The target surface covered by this binder is a mostly helical patch on a DUF86 domain-containing protein from Methylococcaceae. It mixes exposed leucines with charged and polar side chains, and includes short stretches of loop. The binder is a helical minibinder of 74 residues.

Target sequence: MSQMLLQTIEEAGVAVLTLCEGIEESEFAKSRLTRQEVCRQLGILGVAAHGLAPSMQAALPEIDWASWSNMAESEAKDNPRLWQVISVLVPETLMWLRVYRNQQPELFRTASV

Starting binder sequence: SKDRLRYLLYLAVKEVSEPITIESLAKKLTEESGEEFSVKDVKKVFKILLKSSIGKEKFSKVLPKEDIKEILKD

Folding the sequences together gives this model.
């Protein structure tokens, strides 16, 4: 379960970065397609982060889980700091997921025997 | 980037209810994304979408058959 949630968080974050690659806040504001899909993906990310067990969140303490849980309780489109979420919070979250994937891959492993 | 255009094209295509020319699709993307995309670039990326198993079935009816034929041409 936690491995699926971590994968969901990673995929949603990568989708956000792909949609915003090479653009600035003004270009983001003009793009309905980008805004709508980014907000949808941030909602998915927030729900997955909120569903992650507290023990798993504690295993990756550098990630701002509280901010992601707040995203799950409100719509991203209404967030006055949306661009900061996209330009700072998402990249930092993905960076730490990659660090932990490299150093503690067992956290990301689907149980198989 | 090419990955950004591919994603945007996928999103735009999902909103189309009737066939649209490749030129009109490129214009729609430019208007909806806040950046300019040439018809040439849109054709290249649409070709990639047509090569996927899911995309082939879904995307083959988005454009007139003349435009599909032109895009798949080497």
């Amino acid at each position: 379960m936690s491995q699926m949630l971590l994968q969901t968080i990673e995929e949603a974050g990568v989708a956000v970065l792909t949609l915003c690659e090479g653009i600035e806040e003004s270009e983001f504001a003009k793009s309905r397609l980008t805004r709508q899909e980014v907000c949808r993906q941030l909602g998915i990310l927030g729900v997955a982060a909120h569903g992650l067990a507290p023990s798993m969140q504690a295993a990756l303490p550098e990630i701002d889980w509280a901010s992601w849980s707040n995203m799950a309780e409100s719509e991203a489109k209404d967030n006055p700091r949306l661009w900061q979420v996209i330009s700072v919070l998402v990249p930092e979250t993905l960076m730490w997921l990659r660090v932990y994937r490299n150093q503690q891959p067992e956290l990301f492993r689907t149980a198989s025997v | 980037s090419k990955d950004r255009l591919r994603y945007l094209l996928y999103l735009a295509v999902k909103e189309v209810s009737e066939p649209i020319t490749i030129e009109s699709l490129a214009k729609k993307l430019t208007e909806e994304s806040g950046e300019e995309f040439s018809v040439k670039d849109v054709k290249k990326v649409f070709k990639i979408l047509l090569k996927s198993s899911i995309g082939k079935e879904k995307f083959s009816k988005v454009l007139p058959k003349e435009d599909i034929k032109e895009i798949l041409k080497d």

Every structure and outcome below is computed, and none has been measured.

At the start, the binder's first helix lays Arg4, Tyr7, Leu11 and Glu15 against the target's Leu19, Leu33 and their neighbours. Just before that helix, binder Ser1 hydrogen-bonds to target Glu21. The second helix places binder Glu32 beside target Ser31, Arg32 and Leu33. Each step alters the working design, the best found so far, and is compared with it. All substitutions are in the binder.

## Step 1: Leu8 and Leu29

Carrying p.Leu8Ile and p.Leu29Arg, the modelled complex appears far less stable than the working design's. Originally, Leu8 in the first helix grazes target Leu19, Leu33 and Thr34, while Leu29 in the second just reaches target Leu33. The variant has no reliable placement on the target. Isoleucine branches close to the backbone, and arginine brings a charge to a greasy neighbourhood. Either could disturb the fit, and neither is kept.

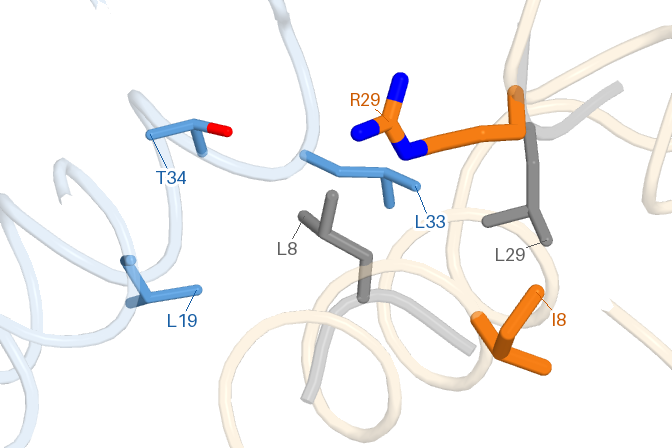
Binder p.Leu8Ile and p.Leu29Arg laid onto the working design's pose near target Leu19, Leu33 and Thr34, with old side chains gray, new ones orange and target residues blue. Throughout, dashed lines are the polar contacts of just the one model drawn; only those that persist from model to model count as bonds in the text.

## Step 2: Leu8

Variant p.Leu8Glu is predicted to behave as a severely compromised binder. The light contacts of Leu8 disappear, the glutamate finds no lasting partner, and the binder adopts a different pose. A carboxylate is costly to shield from water, which probably makes it unsuitable beside the target's leucines. Leu8 stays.

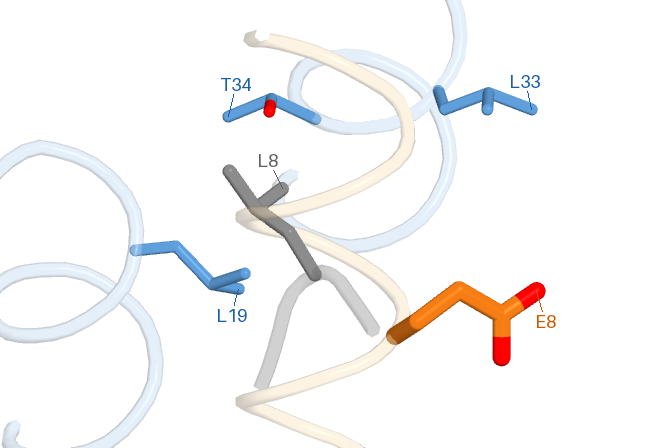
Binder p.Leu8Glu with target Leu19, Leu33 and Thr34.

## Step 3: Leu11

With p.Leu11Met, predicted binding is probably much looser than in the working design. Leu11, in the first helix, rests against target Leu33 and Glu37; with methionine, no dependable binding arrangement emerges. Both side chains are hydrophobic, so the inference is that shape matters here: a long, flexible chain may not fill the space as a compact, branched one does. Leucine is retained.

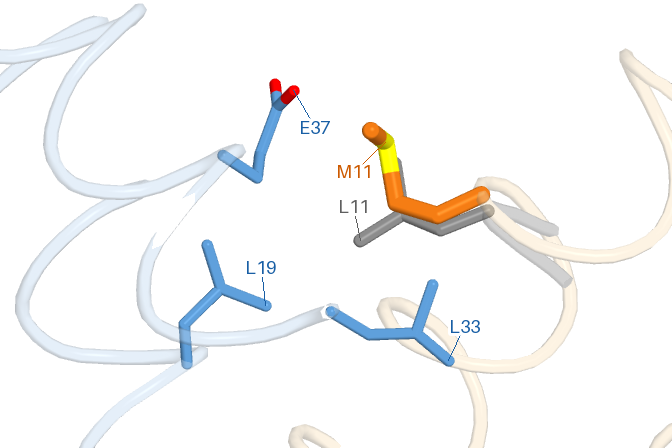
Binder p.Leu11Met laid onto the working design's pose near target Leu19, Leu33 and Glu37.

## Step 4: Arg4

When the binder carries p.Arg4Glu, the computed complex appears much less stable. Arg4, early in the first helix, hydrogen-bonds to target Thr34 and the backbone of Leu19, and lies against Ile23. The variant's position is uncertain. Glutamate is shorter and cannot donate a hydrogen bond to a backbone carbonyl, and its charge may also be unwelcome near target Glu21. Arg4 remains.

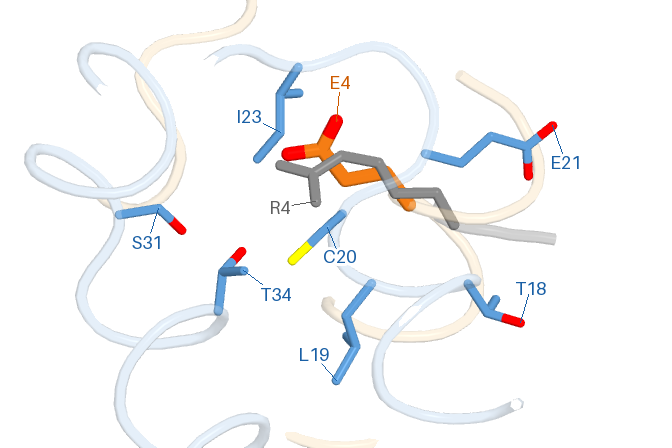
Binder p.Arg4Glu laid onto the working design's pose near target Leu19, Glu21, Ile23 and Thr34.

## Step 5: Asp3, Tyr7 and Leu29

The variant combining p.Asp3Leu, p.Tyr7Ser and p.Leu29Val is predicted to be a badly compromised binder. Asp3 only brushes target Thr18, as Leu29 does target Leu33. Tyr7 does much more, covering target Ala15, Thr18, Leu19 and Glu37 while hydrogen-bonding to Glu37 and Gln41. The variant cannot be placed with confidence. Losing the ring is the likeliest cause, although this step cannot separate the three substitutions. All are dropped.

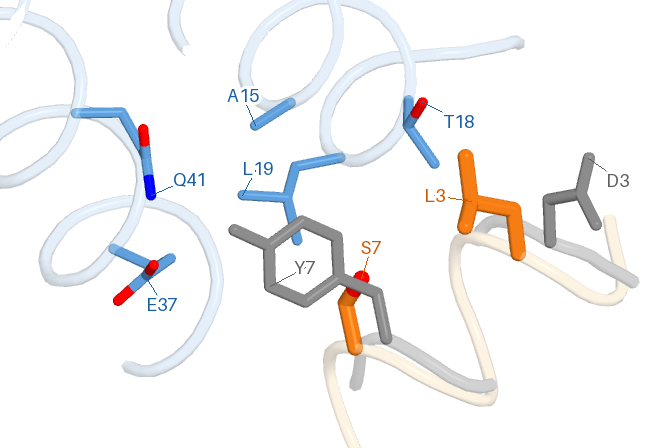
Binder p.Tyr7Ser and p.Asp3Leu laid onto the working design's pose near target Ala15, Thr18, Leu19, Glu37 and Gln41.

## Step 6: Ser1 and Leu11

For p.Ser1Phe with p.Leu11His, the prediction is probably far looser binding, and no clear pose emerges. Phenylalanine lacks the hydroxyl that serine can offer target Glu21. Histidine puts a flat, polar ring where leucine meets target Leu33 and Glu37. The result agrees with the sensitivity of position 11 in step 3, but either substitution could contribute. Neither is adopted.

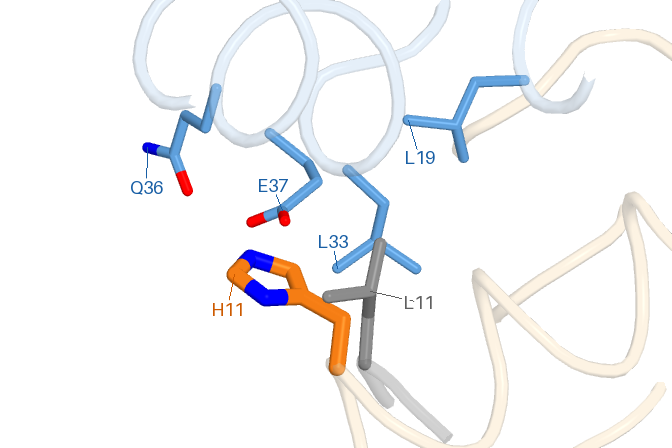
Binder p.Leu11His laid onto the working design's pose near target Leu19, Leu33, Gln36 and Glu37.

## Step 7: Tyr7

With p.Tyr7Leu alone, the modelled complex appears far less stable than the working design's. The binder again lacks a trustworthy pose. Leucine is hydrophobic, but it has neither the broad ring that covers target Ala15, Thr18 and Leu19 nor a hydroxyl to reach Glu37 and Gln41. This step isolates position 7 and suggests that hydrophobicity alone is insufficient there. Tyrosine stays.

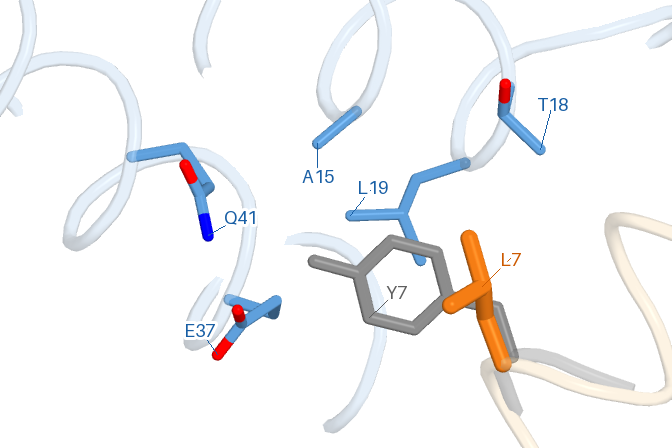
Binder p.Tyr7Leu with target Ala15, Thr18, Leu19, Glu37 and Gln41.

## Step 8: Ser1, Glu32 and Ser33

Variant p.Ser1Leu, p.Glu32Phe, p.Ser33Asn behaves in the prediction as a greatly weakened binder. Before the change, binder Glu32 forms a salt bridge with target Arg32, leans on Leu33, and makes hydrogen bonds involving backbone atoms with Ser31 and Arg32. Binder Ser33 skims target Glu27 and Ser31. Afterwards, no placement is reliable. Removing the polar partners of target Arg32 and Glu21 could explain this, but the blame cannot be divided. The working design is unchanged.

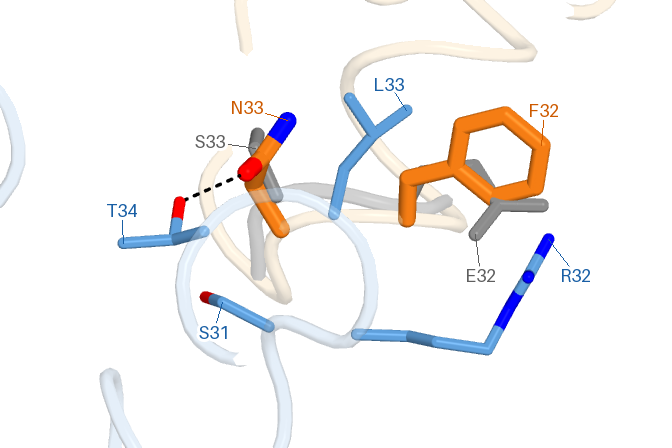
Binder p.Glu32Phe and p.Ser33Asn with target Ser31, Arg32, Leu33 and Thr34.

## Step 9: Ala12

Substitution p.Ala12Gln probably loosens predicted binding a great deal. Ala12, in the first helix, makes only glancing contact with target Leu33, yet the glutamine variant has no well-defined pose. A polar amide may be poorly accommodated beside that leucine, so even a marginal contact can restrict the choice of side chain. Glutamine is not kept.

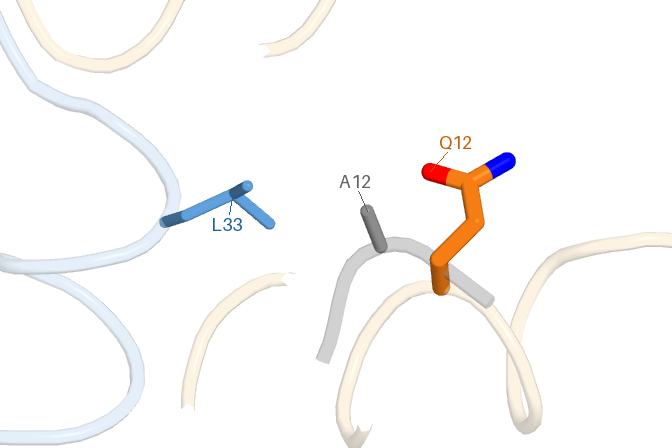
Binder p.Ala12Gln laid onto the working design's pose near target Leu33.

## Step 10: Ser33 and Phe46

Carrying p.Ser33Val and p.Phe46Leu, the modelled complex appears more stable than the working design's. Where serine only skimmed target Glu27 and Ser31, binder Val33 sits against target Leu33. Position 46, in the third helix, makes no persistent target contact with either side chain.

The rest of the interface adjusts. Binder Leu8 settles onto target Leu19, Arg4 loses its contacts with target Ile23 and Thr34, and Leu11 loses target Leu33. Binder Lys14 also comes near the similarly charged target Arg40. The new hydrophobic packing plausibly outweighs these costs, though Leu46 may contribute through the binder's fold. Both substitutions enter the working design.

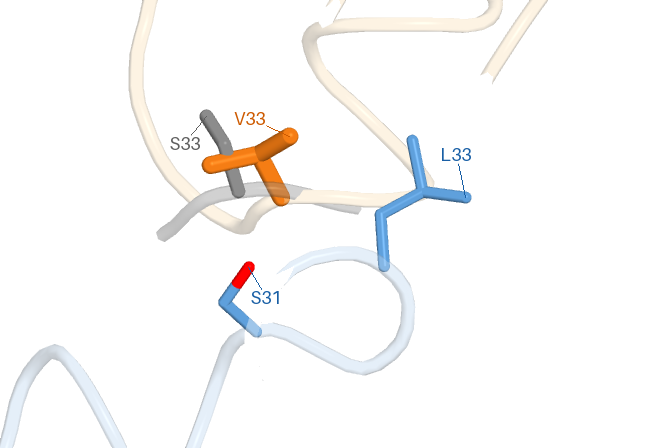
Binder p.Ser33Val with target Ser31 and Leu33.

## Step 11: Glu32

Variant p.Glu32Gln is predicted to behave as a binder equivalent to the working design. The salt bridge to target Arg32 becomes a hydrogen bond, while the backbone pairing with Arg32 and the packing against Leu33 persist. A neutral polar side chain seems to serve as well as a charged one, perhaps because binder Glu15 also pairs with this arginine. With no gain, Glu32 is retained.

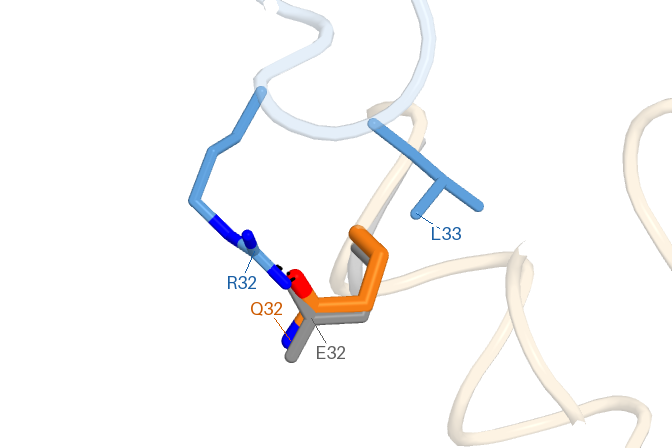
Binder p.Glu32Gln with target Arg32 and Leu33.

## Step 12: Lys2, Ala12 and Glu32

With p.Lys2Gly, p.Ala12Ile and p.Glu32Gln together, predicted binding is probably tighter than in the working design. Ile12 packs against target Leu33, which alanine scarcely reached, and binder Leu11 regains its contact with that residue. Gln32 hydrogen-bonds to target Arg32, and its backbone now pairs with both Arg32 and Leu33, although its packing against Leu33 is lost. Position 2 makes no steady target contact before or after.

Since Gln32 alone made little difference, Ile12 is the most plausible source of the gain, though it is not isolated. The contrast with step 9 suggests that position 12 accepts added bulk if it is nonpolar. All three substitutions are carried forward.

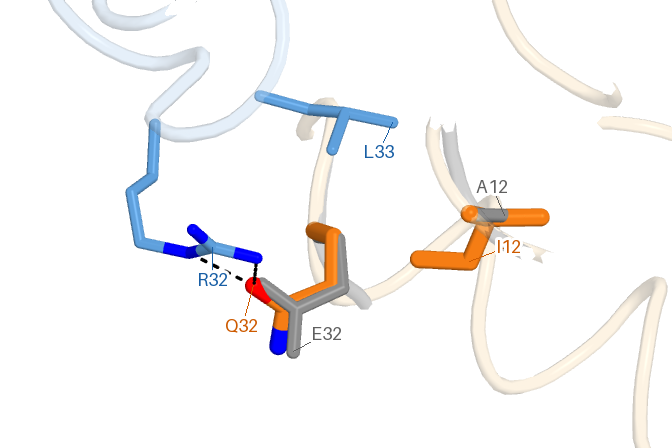
Binder p.Glu32Gln and p.Ala12Ile with target Arg32 and Leu33.

## Step 13: Val16 and Glu35

Bearing p.Val16Ile and p.Glu35Thr, the computed complex appears about as stable as the working design's. Both positions lie in loops. Residue 16 has no regular target contact in either form, and residue 35 trades a faint touch on target Ile23 for one on Glu27. Binder Arg4 recovers its hydrogen bond to target Thr34, Leu8 packs against target Leu33, and Lys14 is no longer close to target Arg40. These changes look favorable but bring no clear benefit, and the pair is set aside.

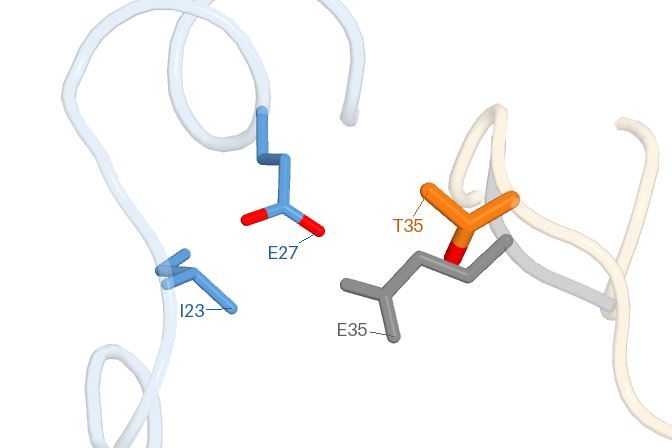
Binder p.Glu35Thr with target Ile23 and Glu27.

## Step 14: Tyr10 and Gly55

The variant with p.Tyr10Glu and p.Gly55Ile is predicted to be a heavily compromised binder. Neither Tyr10 in the first helix nor Gly55 in the fourth has a steady target contact, yet the variant lacks a convincing pose. The contacts do not explain this. One possibility is that a new charge, or bulk in place of glycine, disrupts the binder's own packing. Both are discarded.

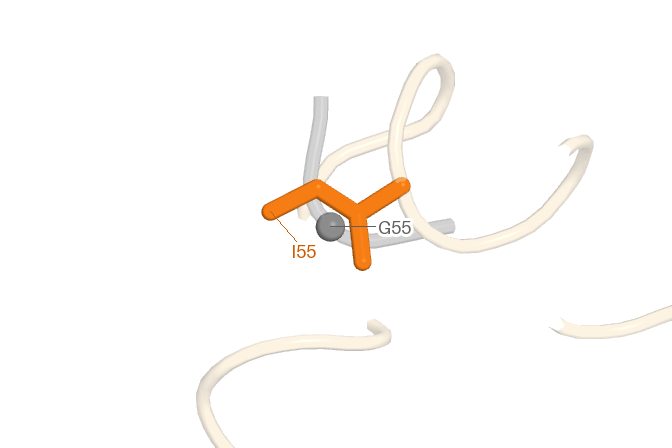
Binder p.Gly55Ile laid onto the working design's pose, with no target residue close enough to draw.

## Step 15: Thr30

Substitution p.Thr30Ser probably gives tighter predicted binding than the working design. Neither residue at this second-helix position makes lasting contact with the target. Binder Lys14 ceases to crowd target Arg40, but that also happened in step 13 without a gain, so the contacts offer no firm explanation. Removing a methyl group may subtly alter how the helix sits. Ser30 joins the working design.

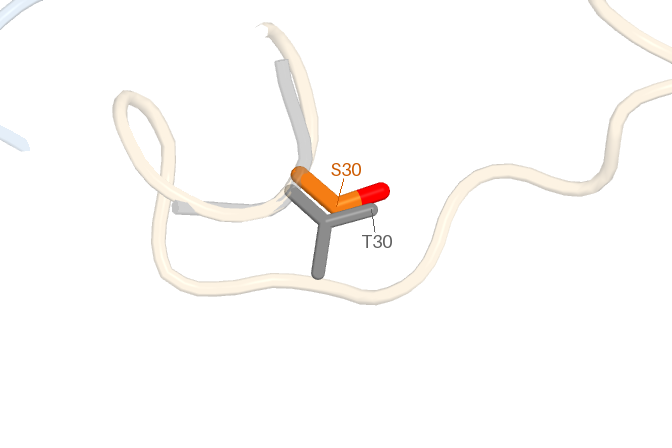
Binder p.Thr30Ser, with no target residue close enough to draw.

## Step 16: Val45

Carrying p.Val45Gly, the modelled complex appears as stable as the working design's. Position 45, in the third helix, engages the target with neither valine nor glycine, which may explain the tolerance. Valine is kept.

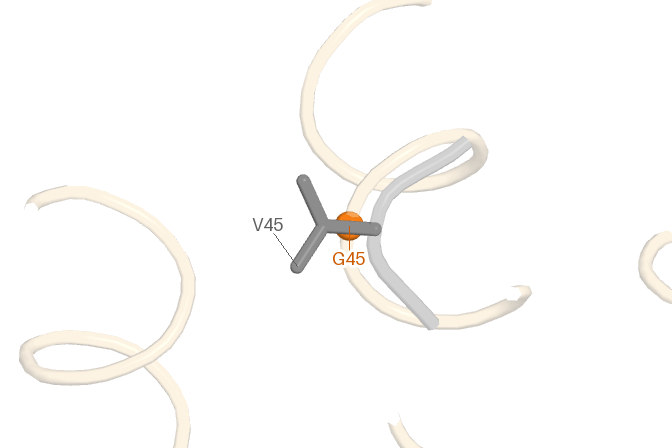
Binder p.Val45Gly, with no target residue close enough to draw.

## What the target favors

The best design overall comes from step 15 and carries p.Lys2Gly, p.Ala12Ile, p.Thr30Ser, p.Glu32Gln, p.Ser33Val and p.Phe46Leu. It is predicted to bind far better than the starting design, through a confidently modelled interface.

Final binder sequence: SGDRLRYLLYLIVKEVSEPITIESLAKKLSEQVGEEFSVKDVKKVLKILLKSSIGKEKFSKVLPKEDIKEILKD

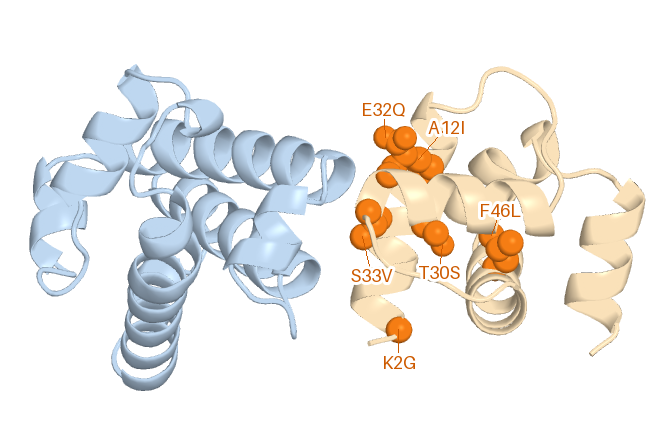
The whole final complex, with the target pale blue, the binder pale orange and the side chains that differ from the start shown as orange spheres.

The predictions favor nonpolar cover for the target's two exposed leucines. Binder Leu11, Ile12 and Val33 gather around target Leu33, while Leu8 rests on target Leu19. Binder position 7 favors tyrosine, whose ring spans target Ala15, Thr18 and Leu19 and whose hydroxyl can reach Glu37 and Gln41.

Polar partners surround this core. Binder Arg4 hydrogen-bonds to the backbone of target Leu19, Ser1 meets target Glu21, and Glu15 forms a salt bridge with target Arg32. Binder position 32 accepts glutamate or glutamine, pairing with that same arginine through both side chain and backbone.

The predictions disfavor glutamate at binder positions 4 and 8, glutamine at 12, leucine in place of Tyr7, and even the conservative methionine at 11. Positions that do not touch the target also call for care, since substitutions there can shift the predicted outcome in either direction.